A leucine set between two isoleucines on a β-strand marks this site on the target, a BLUF domain-containing protein. Neighbouring strands, loop residues and a helical stretch make up the rest of the surface.

Target sequence: MLTRLAYSSVARADLKEDDLQRIIQTCRDFNAAEEITGVLVYTGESFIQILEGTDRILDVVLAKIIADDRHYDIEILIRSEITKRAFSKWSMGFLILQDPDARRFTGLSSYSEILASLTDTWETQDSFITSCIKMLNHQMCLN

The binder is a 113-residue nanobody, starting from: DVQLQASGGGSVQAGGSLRLSCVASQNAAGFLRMGWYRQVPGSQRERVALINFVGTTYAGSVEGRFTISRDNAKNSIYLQMNNLKPEDSAVYYCRAFAFYEYWGQGTQVTVSS

Co-folded model of the target and the binder:
């Protein structure tokens, strides 16, 4: 059974670019091996991660996420059965968003590529993905 | 730029009720999570109630007495507080999440014995 799990968390204040690079590589290696797809968003203060995979594998990943001391205050945003992956092209897309007033983005994955992928594969009845698209479009319109 | 405005605090005797409101400047339907937190001087903010795509959750100390709700047409969330106790006295903050965290200004709740 295919499941979508998303959470937010507060990043540790002393995270460095090297820490982020290690997080990204570890996530990509594990996700590729376990047929997990998704995206990790870092805002400078918070992480948001959206994961797609089997319930069993996502339970394993969630336990690792909870045990990771590079963030805290983990809050589940959604966990639900799905029929189709939204991030099928991505073992782990990675975005760095700046504060809401920022006019530019930095990251390893293009903001536009992820938004286009969501729009191209989006099912109109998935309210969580719709909310994500609305907020990503809002951030782009501020530019 | 999202702004949250909390209101509805005040003074009430124990056993009484208050209703807090939080109005968002932007379409609240795009928020992935909204909630209420409270803080007494000298303590960290604690989560009181949360509403997201899974449902609602409450701190154990308020469950059965407080109810969170949202009205997307009015860009608002509410906290109905019943059977108030002196321990509920705090500054209450609303919080919303949409990739960034947004906090409202606090509203003071004071419950006297």
């Amino acid at each position: 059974m295919l499941t979508r799990l998303a959470y937010s968390s507060v990043a540790r204040a002393d995270l460095k670019e090297d820490d982020l690079q290690r997080i990204i590589q570890t996530c990509r290696d594990f996700n590729a091996a376990e047929e997990i797809t998704g995206v990790l968003v870092y805002t400078g203060e918070s992480f948001i991660q959206i994961l797609e995979g089997t319930d069993r594998i996502l339970d394993v990943v969630l336990a690792k996420i909870i045990a990771d001391d590079r963030h805290y205050d983990i809050e589940i945003l959604i966990r639900s059965e799905i029929t189709k992956r939204a991030f099928s092209k991505w073992s782990m897309g990675f975005l760095i968003l700046q504060d809401p007033d920022a006019r530019r983005f930095t990251g390893l994955s293009s903001y536009s590529e992820i938004l286009a992928s969501l729009t191209d594969t989006w099912e109109t009845q998935d309210s969580f993905i719709t909310s994500c698209i609305k907020m990503l479009n809002h951030q782009m319109c501020l530019n | 730029d999202v702004q949250l405005q909390a209101s509805g605090g005040g003074s009430v005797q124990a056993g009484g009720s208050l209703r807090l409101s939080c109005v968002a400047s932007q379409n609240a339907a795009g928020f992935l999570r909204m909630g209420w937190y409270r803080q007494v001087p000298g303590s960290q903010r604690e989560r009181v109630a949360l509403i997201n795509f899974v449902g609602t959750t409450y701190a154990g100390s308020v469950e059965g007495r407080f109810t969170i709700s949202r009205d997307n047409a009015k860009n608002s969330i509410y906290l109905q507080m019943n059977n108030l106790k002196p321990e509920d006295s705090a500054v209450y903050y609303c919080r919303a999440f949409a990739f960034y965290e947004y906090w409202g200004q606090g509203t003071q709740v004071t419950v006297s014995s």

Residues are numbered sequentially along each chain, not by an antibody scheme. Every structure and every change in binding described here is computed, and none is measured. Each design mutates the template, meaning the best design so far. The first template is the starting nanobody, which cannot be placed on the target with confidence.

A29D, in CDR1, is predicted to strengthen binding. The nanobody now takes a defined position, with D29 lying against target K134, forming a salt bridge to it, and making a backbone hydrogen bond to target S131. A carboxylate beside a lysine plausibly ties the loop to the helix in a way alanine cannot. D29 enters the template.

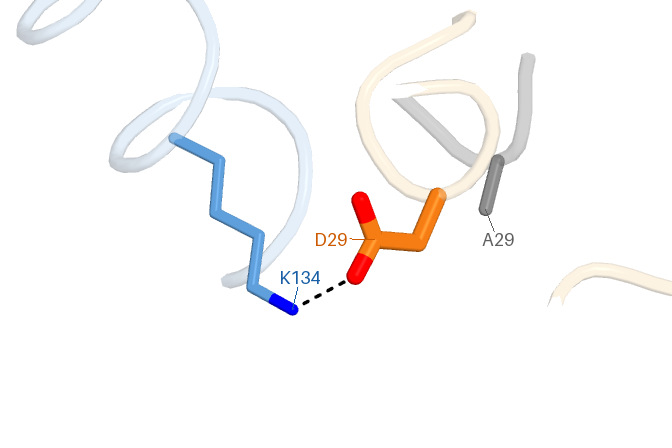
A29D beside target K134, with the old side chain in gray, the new one in orange and the target in blue. Throughout, dashed lines are the polar contacts of just the one model drawn; some don't hold up in repeat predictions, and the text doesn't count them.

For L32F, also in CDR1, the predicted effect is deleterious. Leucine sits against target L77, F128, S131 and C132, between strand and helix, and phenylalanine meets the same residues. Elsewhere, binder N27 loses its hydrogen bond to target H138, and binder F53 loses its backbone pairing with target L77. The larger ring may prop the two surfaces apart. The template keeps L32.

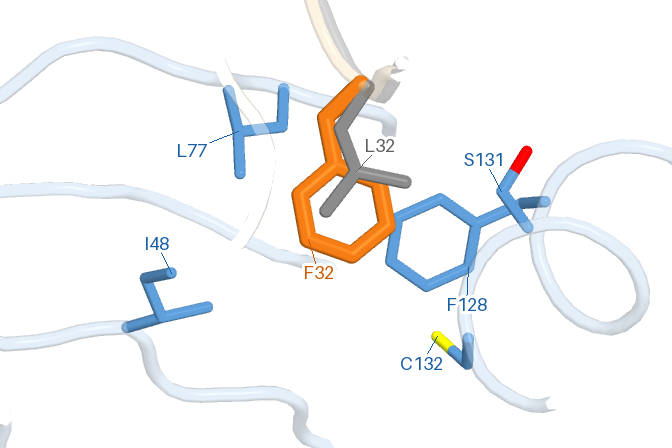
L32F among target I48, L77, F128, S131 and C132.

R33V, at the next CDR1 position, is predicted to weaken binding greatly. The arginine forms a salt bridge with target E75, donates a hydrogen bond to target S8 and lies along target L77. With valine, no reliable complex emerges. A short, uncharged side chain cannot pair with the glutamate, which suggests that arginine's reach and charge help position the nanobody. R33 stays.

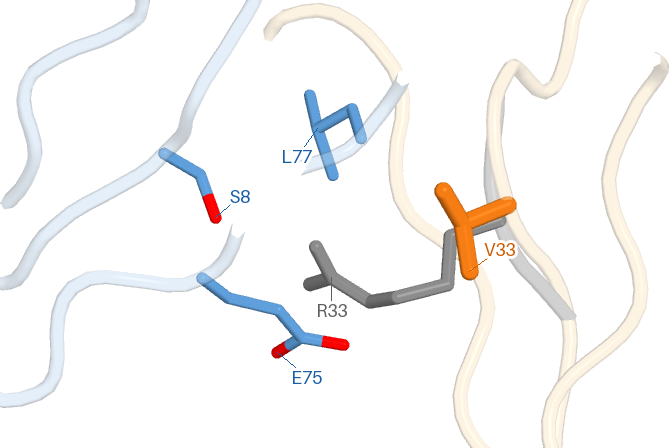
R33V with target S8, E75 and L77.

In CDR3, F97L is predicted to be beneficial. Phenylalanine touches target S8, I48 and L77, whereas leucine keeps only L77. Around it the interface shifts: binder L32 trades target S131 and C132 for the hydrophobic I48 and M135, binder F99 reaches target Q139, and binder N27 gives up its hydrogen bond to target H138. Removing the rigid ring may let the neighbours settle more favorably. This design becomes the template.

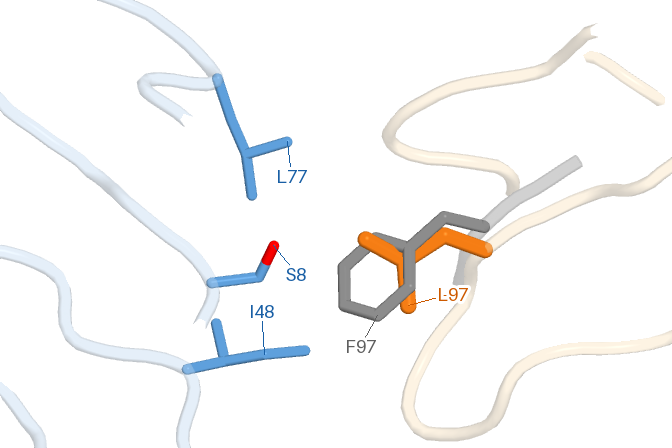
F97L facing target S8, I48 and L77.

Weaker binding is predicted for V54S, in CDR2. Valine rests on target I76 and I78 while its backbone pairs with that of target L77. Serine replaces these contacts with a hydrogen bond to the backbone of target R79. Binder R33 and F53 gain some packing, but binder Y100 leaves target L97. The two isoleucines appear to prefer a nonpolar partner, and V54 is retained.

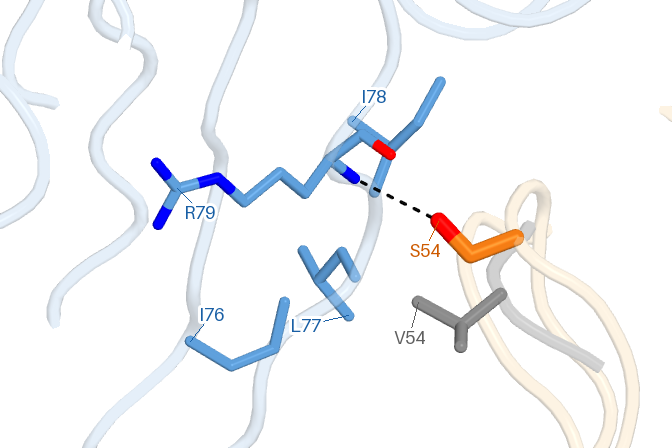
V54S along target I76, L77, I78 and R79.

The CDR2 mutation N52R is predicted to be strongly deleterious. Asparagine hydrogen-bonds to the backbone of target I76 and touches target L77, while the arginine design has no dependable placement. A position this close to the target's main chain probably has little room for a long, charged side chain. The mutation is dropped.

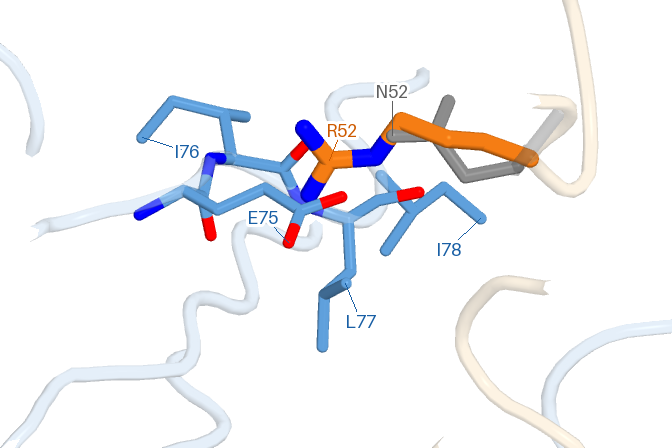
N52R laid onto the template's pose, near target E75, I76, L77 and I78.

L97Y, in the binder's CDR3, brings a large predicted loss of binding. Leucine contacts target L77, but with tyrosine the arrangement of the complex becomes uncertain. Phenylalanine was accommodated here earlier, so the ring alone is an unlikely cause. The added hydroxyl may be hard to fit or bury against the strands. Leucine remains in the template.

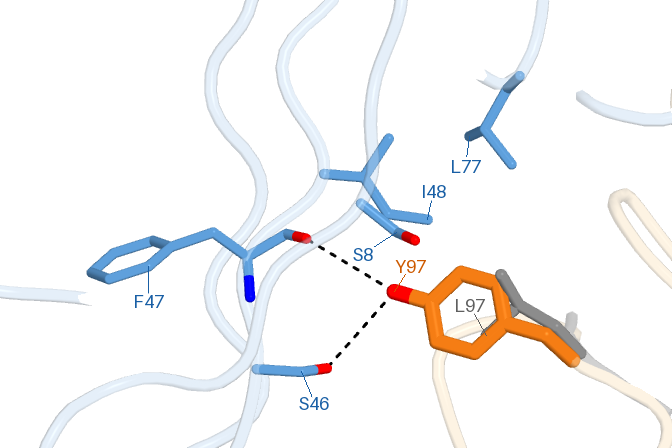
L97Y with target S8, S46, F47, I48 and L77.

Back in CDR2, N52T is predicted to weaken binding. Threonine still touches target L77 but lacks the hydrogen bond to the backbone of target I76, and binder F99 slips off target Q139. There are gains, including a hydrogen bond from binder R33 to target S8 and a salt bridge from binder R47 to target E75, yet they do not compensate. Taken with the arginine result, this suggests that asparagine holds its polar group at just the distance the strand needs. N52 is kept.

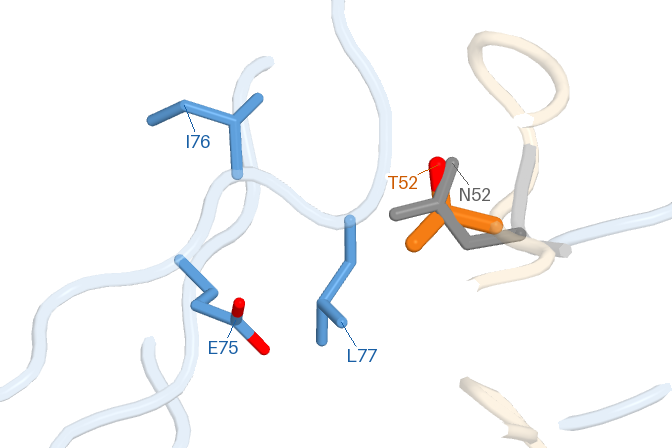
N52T next to target E75, I76 and L77.

F31N, in CDR1, is predicted to be highly deleterious. Phenylalanine only grazes target S131, yet the asparagine design cannot be positioned reliably. The contacts do not explain this. The ring might support the shape of the binder's own loop, and the template retains it.

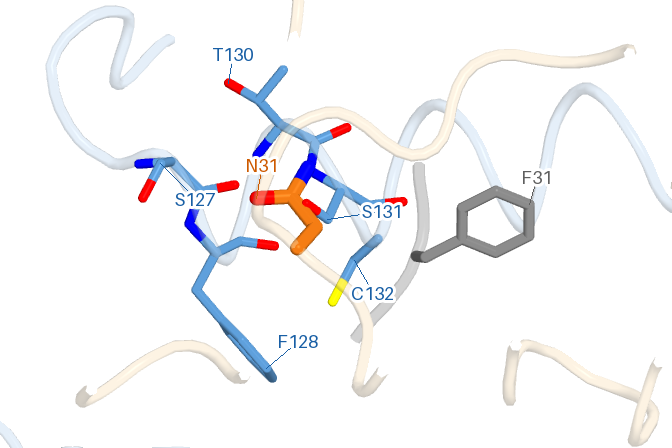
F31N superimposed on the template's pose, with target S127, F128, T130, S131 and C132.

With L97P in CDR3, predicted binding falls sharply. Leucine's contact with target L77 gives way to a complex with no clear geometry. Proline restricts the backbone and removes its amide hydrogen, so it may distort the loop as well as offering less reach. The template is unchanged.

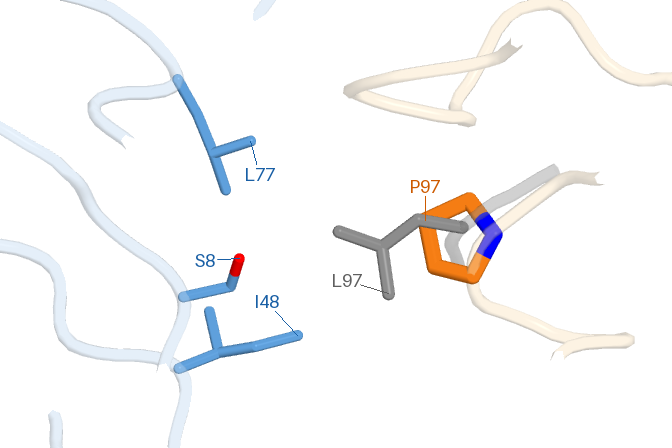
L97P laid onto the template's pose, facing target S8, I48 and L77.

Further along CDR3, Y100I is predicted to be deleterious. Tyrosine spans target T43, L97 and Q98, while isoleucine misses target L97. Binder L97 and F99 pick up target I48, but binder L32 loses target I48 and M135, and F99 loses target Q139. The branched side chain seems to cover this patch less well than tyrosine does. Y100 stays.

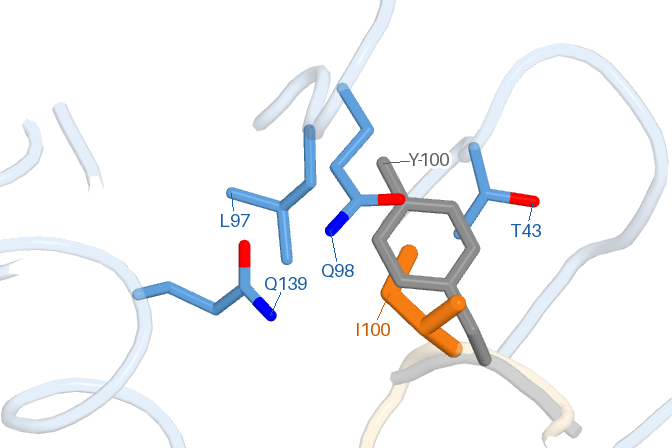
Y100I with target T43, L97, Q98 and Q139.

The neighbouring mutation F99Q is predicted to weaken binding. Phenylalanine lies in a largely hydrophobic patch of target V41, L97, M135, L136 and Q139. With glutamine the nanobody docks differently, and the residue makes backbone-mediated hydrogen bonds with target T43, E45 and Q139. These polar links apparently do not repay the loss of a well-surrounded ring, so F99 remains.

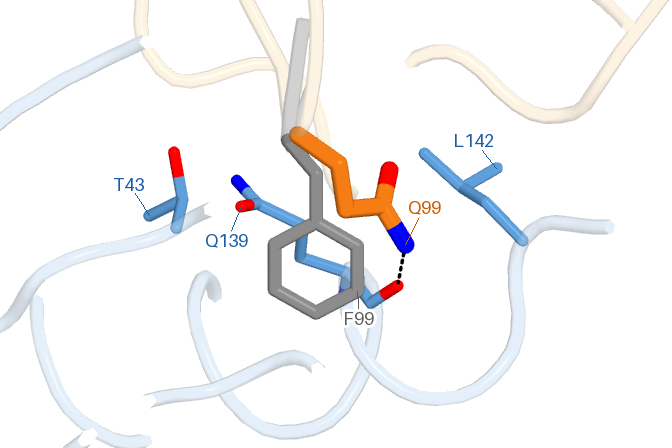
F99Q with the old binder laid onto the new pose, near target T43, Q139 and L142.

In CDR1, D29E is predicted to weaken binding severely. Aspartate has its salt bridge to target K134 and its backbone hydrogen bond to target S131, whereas glutamate yields no trustworthy placement. Charge is unchanged, so the likely issue is length, or an effect of aspartate on loop shape that neither glutamate nor alanine supplies. D29 is retained.

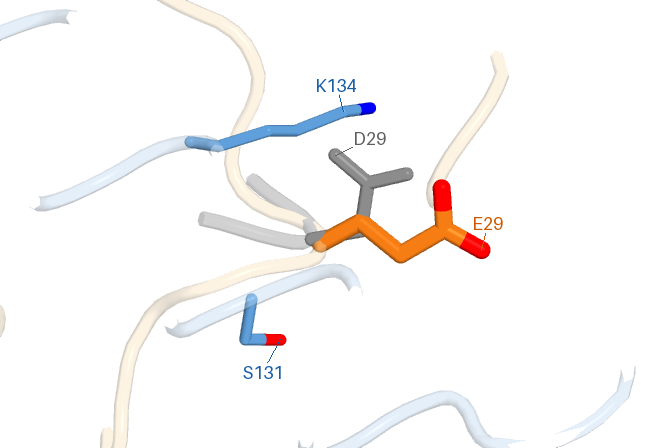
D29E superimposed on the template's pose, beside target S131 and K134.

Stronger binding is predicted for L97M, in the binder's CDR3. Methionine keeps leucine's contact with target L77 and also reaches target S8, as phenylalanine once did. Its flexible, unbranched chain may provide that reach without the bulk of a ring. M97 is carried into the template.

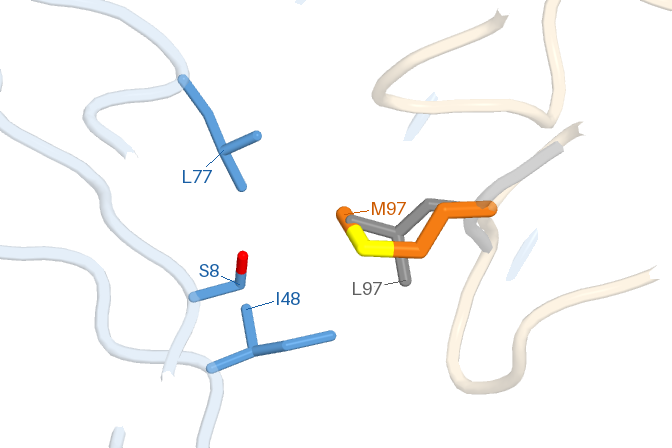
L97M facing target S8, I48 and L77.

Y100F, in the same loop, is predicted to be strongly deleterious. In the current template, tyrosine lies on target T43, L97 and Q98 and also hydrogen-bonds to Q98. Phenylalanine preserves the packing, and binder F99 gains target I48, but the hydrogen bond is gone. This points to the hydroxyl. The milder penalty for isoleucine came in a template lacking that bond, which may account for the difference. Y100 is kept.

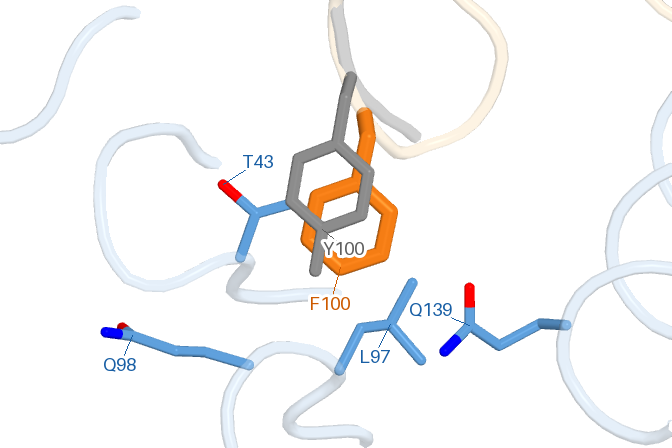
Y100F with target T43, L97, Q98 and Q139.

The best design carries A29D and F97M, the latter reached by way of leucine. Its interface is modelled with confidence, and it is predicted to bind far better than the starting nanobody.

Final sequence: DVQLQASGGGSVQAGGSLRLSCVASQNADGFLRMGWYRQVPGSQRERVALINFVGTTYAGSVEGRFTISRDNAKNSIYLQMNNLKPEDSAVYYCRAMAFYEYWGQGTQVTVSS

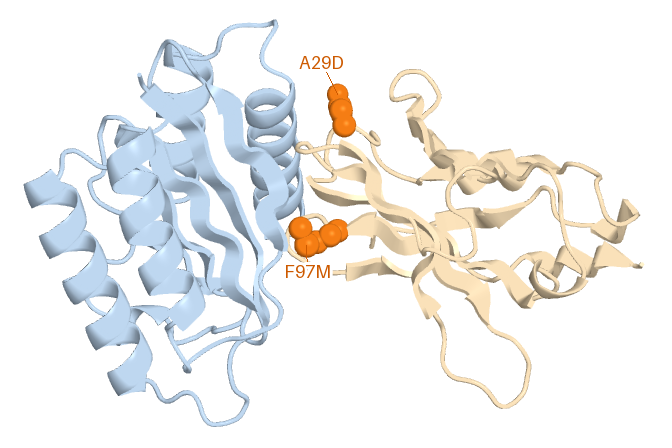
The whole final complex, with the target in pale blue, the binder in pale orange and the side chains that differ from the start as orange spheres.

The predictions favor a binder that gathers around target L77 and its strand. Binder F53 and V54 pair with that strand through their backbones, with the nonpolar valine covering target I76 and I78. Asparagine at binder position 52 bonds to the strand's main chain, and arginine at 33 meets target E75. Nonpolar side chains without rings do best at the binder positions 32 and 97 that press on target L77: leucine at the former and methionine at the latter.

Around this centre, the models prefer a short acid at binder position 29, next to target K134, phenylalanine at 99 for the hydrophobic patch around target V41 and M135, and tyrosine at 100, able to hydrogen-bond to target Q98. Binder F31 is worth keeping despite its minimal contact. The predictions disfavor aromatic rings at 32 and 97, proline at 97, and the polar replacements tried at 31, 54 and 99. They also warn against treating conservative swaps as safe, since an extra methylene at 29 or a missing hydroxyl at 100 each brings a large predicted loss of binding.